Scientist: The target is a response regulator transcription factor from Paraburkholderia, possibly only one domain of it. Its sequence: MKGGAVDFLIKPFDEDVLMRAVDAALARAHVLRKEAQGAAALQALYQSLTPREQELLPLLASGLSNKQAAAVLGITEYTVQVHRGHVMIKMQADSFATLVKKASKLQLERSSTTTFDV
The binder is a nanobody, numbered straight along the chain. Its starting sequence: QVQLQESGGGLVQAGGSLRVSCAASGRALEYYIVAWFRQAPGKEREFLAAMDQNGRTDYGDSVRGRFTISRDYAKNSVDLQLDGLRPEDTAVYYCAAVLTLIISRNPEKYDYWGQGTQVTVSS

Backbone model:
Amino acid sequence: MKGGAVDFLIKPFDEDVLMRAVDAALARAHVLRKEAQGAAALQALYQSLTPREQELLPLLASGLSNKQAAAVLGITEYTVQVHRGHVMIKMQADSFATLVKKASKLQLERSSTTTFDV
Amino acid sequence: QVQLQESGGGLVQAGGSLRVSCAASGRALEYYIVAWFRQAPGKEREFLAAMDQNGRTDYGDSVRGRFTISRDYAKNSVDLQLDGLRPEDTAVYYCAAVLTLIISRNPEKYDYWGQGTQVTVSS
Repeated sequence: MKGGAVDFLIKPFDEDVLMRAVDAALARAHVLRKEAQGAAALQALYQSLTPREQELLPLLASGLSNKQAAAVLGITEYTVQVHRGHVMIKMQADSFATLVKKASKLQLERSSTTTFDV
Repeated sequence: QVQLQESGGGLVQAGGSLRVSCAASGRALEYYIVAWFRQAPGKEREFLAAMDQNGRTDYGDSVRGRFTISRDYAKNSVDLQLDGLRPEDTAVYYCAAVLTLIISRNPEKYDYWGQGTQVTVSS
């Protein structure tokens, strides 16, 4: 007499296929979490900028000279030079190329349907 | 300081098209994020579209696929092509600009505003 003889339903499925699907799902979840952590860290650096530094950042990333940026902002070249230094430090950019990369990444977050309403 | 002026509004039949333009004086718009909003009577200002300095765009859900934002560097303007117009698109259309890196749909994040242009869509 066998109580509980219907506890398992054996289906024709390949255990290797199931394990590959689980592994793929875990890999996707890891990539998404890592991307979100990197995006959040970069967003935090950007939010540490003062309003004036946030205005300067797109001008720097566009390759404007201190003179050109000063004209756009209506401030002195010296003041631009000071703000440029602060932006480089706060954005943790050791080069202009790194700053441009970080600015571009921040802009791409807006294209990926993430909305910031703060 | 940027001064913005919209143009191109008017009366159009449902299903029609209109092109509204936002021209700037005083400063080059190419370094600014530029956005279009609209406001119908008794309603809150609604985000339509924006473009950043690198040409990346964002569209409000109600207008995606029907409206197209573009820049004209020679005219120092940002245009919004309005296609497939419906009576519910009737509103005052505003352009706005801000010198910052990241597009926002929140009108409070924009520093410069035009006076608006009326778009009226008849049924």
Where does it sit on the target?

Colleague: Mostly on helices, around the target's Y46, Q54, E55, L57, P58, L59, A103, L106 and Q107, with loop residues such as L64 and R110 at the edges. The site is a greasy patch with polar and charged groups around it. In the binder, L101 of CDR3 fills the middle, L99 sits by E55 and L59, and CDR2 lies over Q107. Everything here, poses and outcomes alike, comes from a structure prediction model; no assay has measured any binding.

Scientist: Round one changes two neighbours in CDR3, I103E and S104W. Is the pair a favourable change for binding the target?

Colleague: No, it is predicted to be strongly unfavourable. Before, I103 hydrogen-bonds through its backbone to the target's R110, and S104 only grazes that residue. With both mutations the model finds no dependable placement for the binder. Tryptophan's bulk may be hard to fit where a small serine was, but the pair can't be separated. The starting design remains the working design.

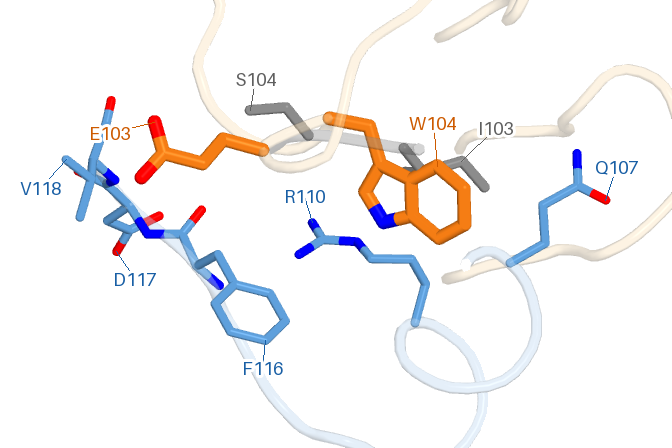
Close-up of I103E and S104W laid onto the earlier design's pose, old side chains gray, new ones orange, and target residues including Q107, R110 and D117 blue. Only one of the repeated predictions is pictured each time, with dashes for its possible hydrogen bonds; the text follows the consensus of the predictions, so the two can differ.

Scientist: Next is R56I, in CDR2. Which way does binding to the target move?

Colleague: Upward: the model expects better binding. R56 lies against the target's Q107 and L108, and I56 touches the same two residues. The likely gain is in character, since a nonpolar side chain suits L108 better than a charged one. I56 joins the working design.

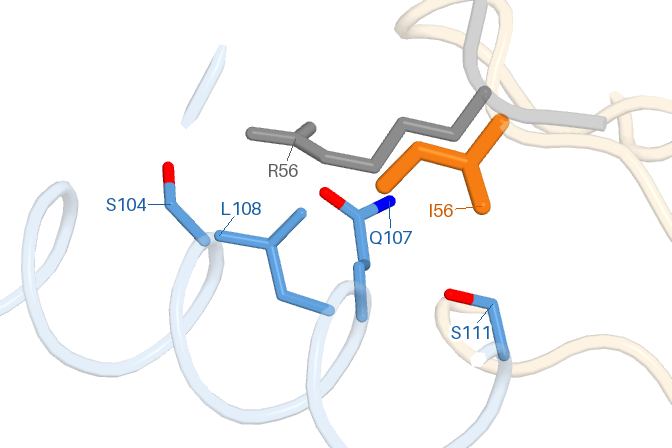
Close-up of R56I beside the target's S104, Q107, L108 and S111.

Scientist: D52L is also in CDR2. Does it push the affinity up or down?

Colleague: Down, by prediction. D52 hydrogen-bonds to the target's Q107, whereas L52 merely rests against it. Nearby, L101 and I102 lose their contact with L106, and L101's backbone bond moves from Q107 to Y46. L99 gains P58, which doesn't make up for it. Losing a polar partner for Q107 is the probable cause. D52 stays.

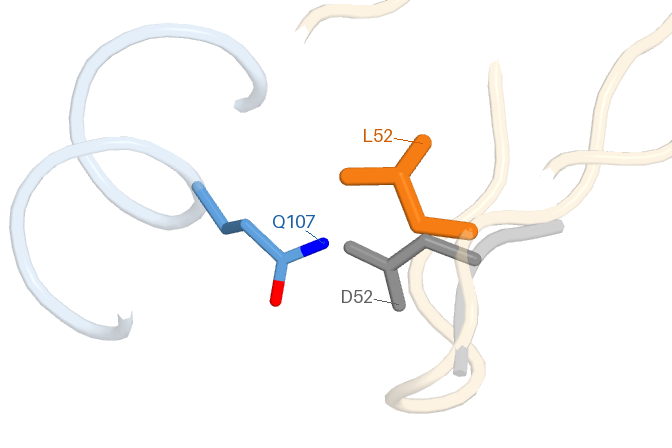
Close-up of D52L beside the target's Q107.

Scientist: Suppose someone swapped in D52E and L101N together. Would that be an upgrade?

Colleague: No, a large downgrade in the model, with no reliable pose left. L101 sits among the target's Y46, L57, P58, A103, L106 and Q107, and polar asparagine probably suits that mostly greasy pocket poorly. D52E keeps the charge but lengthens the side chain, and its share of the loss is unknown. Neither mutation is kept.

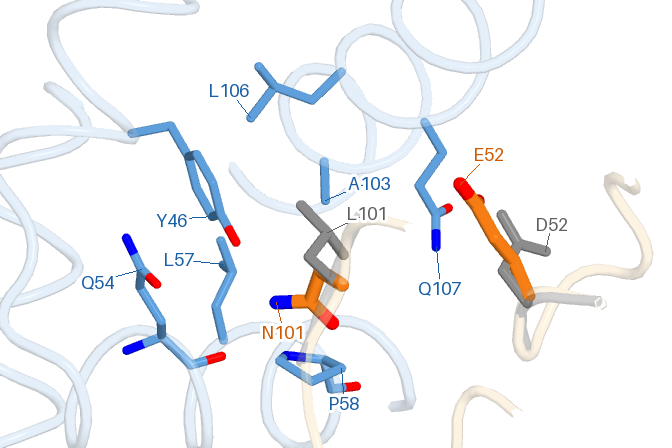
Close-up of D52E and L101N laid onto the earlier design's pose, with target residues including Y46, L57, P58, L106 and Q107.

Scientist: Then Q53N with N54S, side by side in CDR2. Would they compromise the binder's hold on the target?

Colleague: Unlikely; the hold is predicted to tighten. Q53 and N54 each hydrogen-bond to the target's Q107. Afterwards N53 bonds to both S62 and Q107, while S54 has little more than a glancing contact with Q107. The extra polar partner at S62 may outweigh the bond lost at 54, though the two mutations aren't tested apart. Both are carried forward.

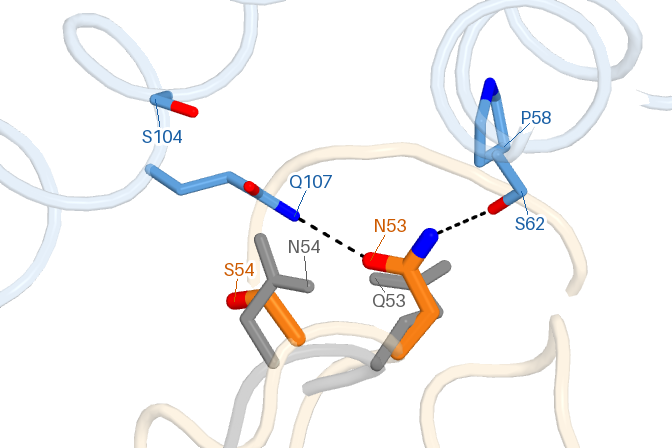
Close-up of Q53N and N54S beside the target's P58, S62, S104 and Q107.

Scientist: After Y32E in CDR1 plus S104Q in CDR3, does binding go down?

Colleague: Yes, a long way down by prediction, and the pose is lost. The contacts don't explain it: Y32 has no lasting contact with the target, and S104 only brushes R110. Nor does the pair show which mutation is responsible. The working design is unchanged.

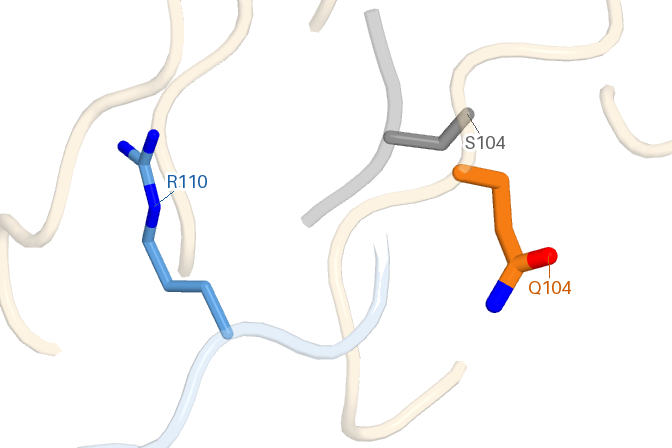
Close-up of S104Q beside the target's R110.

Scientist: Y32R changes that tyrosine alone. Is it favourable?

Colleague: No, it is computed to be very unfavourable, again without a trustworthy pose. So position 32 matters by itself, even though Y32 has no steady partner on the target. Perhaps a charged chain can't stand in for a largely nonpolar aromatic ring here, but the contacts don't show why. Y32 stays.

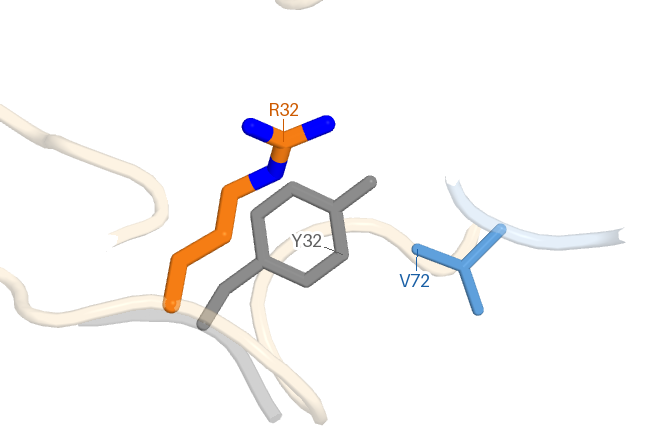
Close-up of Y32R beside the target's V72.

Scientist: And Y32K together with T100Y, the second in CDR3? Which direction?

Colleague: Sharply downward in the prediction, with no settled pose. T100 hydrogen-bonds to the target's Y46, and whether Y100 could replace that can't be read here. Y32K again puts a charge in place of the ring, which may be enough to account for the loss. T100Y remains unjudged, and both positions revert.

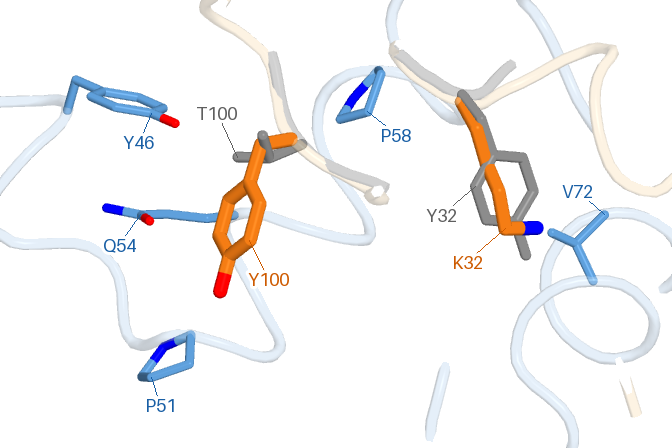
Close-up of Y32K and T100Y laid onto the earlier design's pose, with the target's Y46, P51, Q54, P58 and V72.

Scientist: I56L and I103T: does this pair push affinity up or down?

Colleague: Neither direction, as far as the model can tell. L56 keeps Q107 and L108 and also reaches the target's S111. T103 keeps the hydrogen bond to R110, which comes from the backbone and so needn't depend on the side chain. The binder's S104 even gains a bond to D117, yet the ranking hardly moves. The working design keeps I56 and I103.

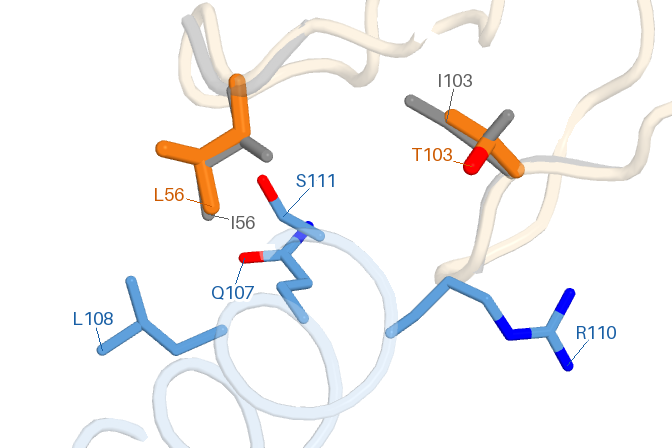
Close-up of I56L and I103T beside the target's Q107, L108, R110 and S111.

Scientist: Suppose Y31S is swapped into CDR1. An upgrade?

Colleague: No, a downgrade by prediction. Y31 lies against the target's L59, S62 and L64. S31 manages only slight contact with P58, L59 and L64. Serine is probably too small and too polar to cover those leucines. Y31 stays.

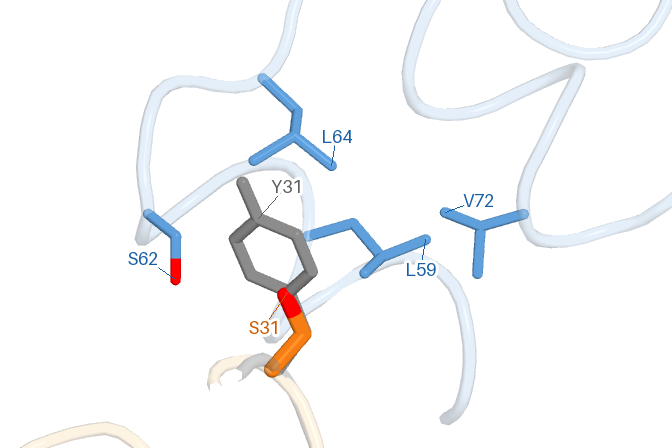
Close-up of Y31S beside the target's L59, S62, L64 and V72.

Scientist: Would N53H plus D58E, both in CDR2, loosen the hold?

Colleague: Yes, the model expects a weaker hold. N53 loses its hydrogen bonds to the target's S62 and Q107, and H53 sits against P58 instead. Position 58 has only a faint contact with R110 before and after. The lost bonds at 53 are the likelier reason, though D58E can't be cleared. Neither is adopted.

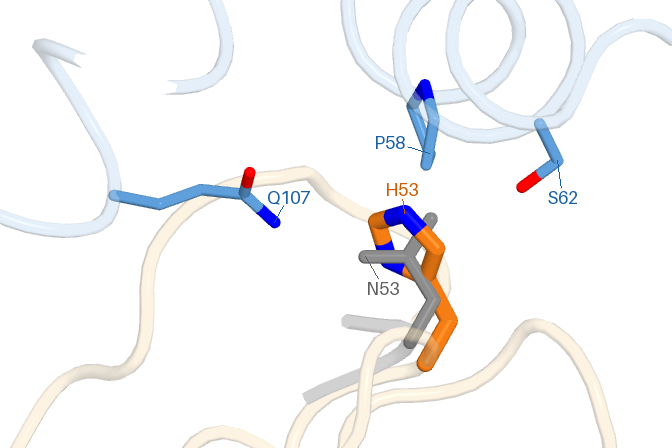
Close-up of N53H beside the target's P58, S62 and Q107.

Scientist: After L99F in CDR3, does binding go down?

Colleague: Yes, far down by prediction, and no firm pose remains. L99 nestles against the target's E55 and L59. Phenylalanine is also nonpolar, so the trouble may be its larger size. L99 stays.

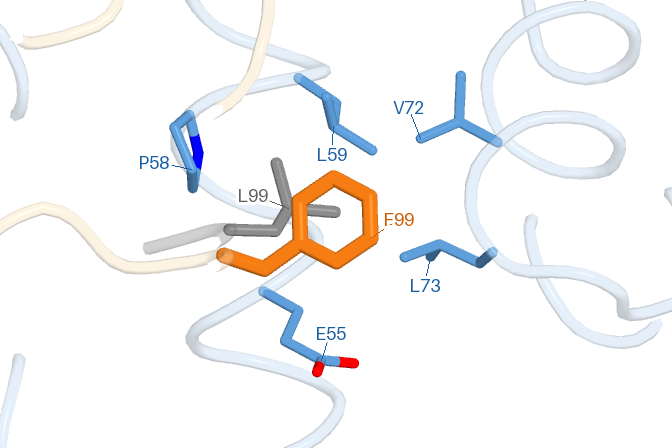
Close-up of L99F beside the target's E55, P58, L59, V72 and L73.

Scientist: Now Y31F with T100R. Favourable for binding?

Colleague: Yes, favourable in the prediction. F31 keeps L59, S62 and L64 and adds the target's V72. T100 gives up its bond to Y46, but R100 hydrogen-bonds to Q54 and forms a salt bridge with E55. Opposite charges meeting at E55 is a plausible source of the gain, though Y31F may contribute too. Both enter the working design.

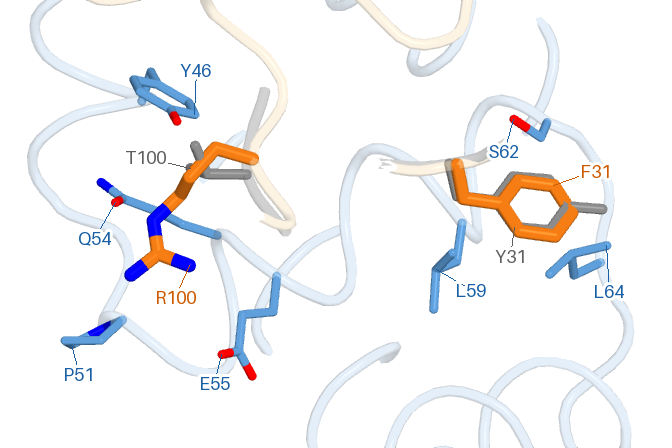
Close-up of Y31F and T100R beside target residues including Y46, Q54, E55, L59 and L64.

Scientist: L101G empties the central CDR3 position. Which way does binding move?

Colleague: Steeply downward in the model, with the pose gone. L101 touches Y46, L57, P58, A103, L106 and Q107 on the target, and glycine has no side chain to fill that space. This mutation is alone, so the loss belongs to it. L101 stays.

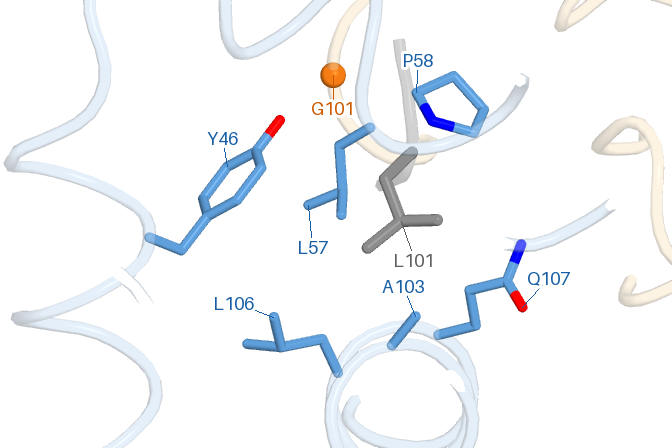
Close-up of L101G laid onto the earlier design's pose, with the target's Y46, L57, P58, A103, L106 and Q107.

Scientist: And L101Y with D52N: affinity up or down?

Colleague: Down, by prediction. Y101 keeps L57, P58 and A103, and gains A61 and a hydrogen bond to the target's S104, but it loses Y46, L106 and Q107. N52 no longer holds Q107, and N53 trades its own bond there for one to the backbone of P58. Tyrosine may simply be too large for leucine's place, yet D52N could share the blame. Neither is kept.

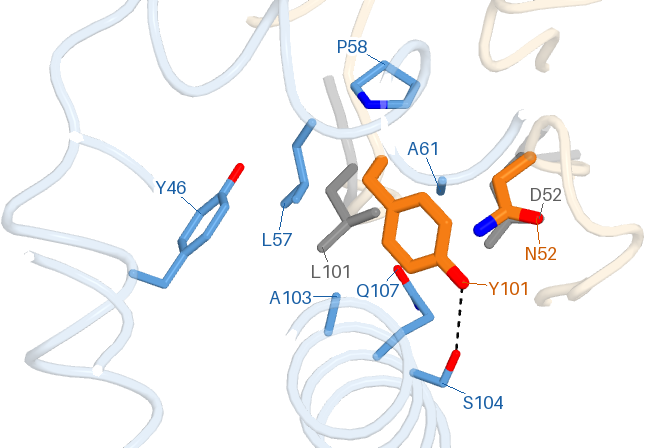
Close-up of D52N and L101Y beside target residues including Y46, L57, P58, A103, S104 and Q107.

Scientist: Which design stands as the best overall?

Colleague: The one from the Y31F and T100R round, which also carries R56I, Q53N and N54S. It is predicted to bind far better than the start. Its sequence: QVQLQESGGGLVQAGGSLRVSCAASGRALEFYIVAWFRQAPGKEREFLAAMDNSGITDYGDSVRGRFTISRDYAKNSVDLQLDGLRPEDTAVYYCAAVLRLIISRNPEKYDYWGQGTQVTVSS

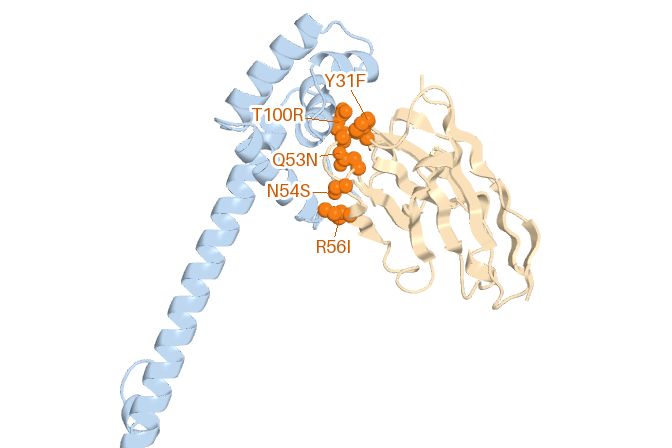
The whole final complex, target pale blue and binder pale orange, with the side chains that differ from the start as orange spheres.

Scientist: So what does this target want from a binder?

Colleague: The predictions favor a nonpolar core with polar contacts around it. At 101, keep leucine for the pocket around L57, P58 and L106: glycine fails alone, while asparagine and tyrosine fail in pairs. At 99, leucine is favored over the larger phenylalanine.

At 31, an aromatic ring suits L59 and L64, and serine is too little. At 56, a nonpolar chain is favored near L108; leucine, tried with I103T, does about as well as isoleucine.

Around the core, the target's Q107 wants polar partners. D52 supplies one, and leucine there does worse; glutamate and asparagine were tried only in losing pairs. N53 reaches both S62 and Q107, and histidine looks poorer, with the doubt that D58E came along. At 100, arginine appears to suit Q54 and E55, though it arrived with Y31F.

Avoid charge at 32: arginine fails alone, and glutamate and lysine fail in pairs, for reasons the contacts don't show. Be wary of larger side chains at 104, since tryptophan and glutamine appear only in losing pairs. One open question is the binder's D111, which still sits near E55 with the same negative charge; no round tests a change there.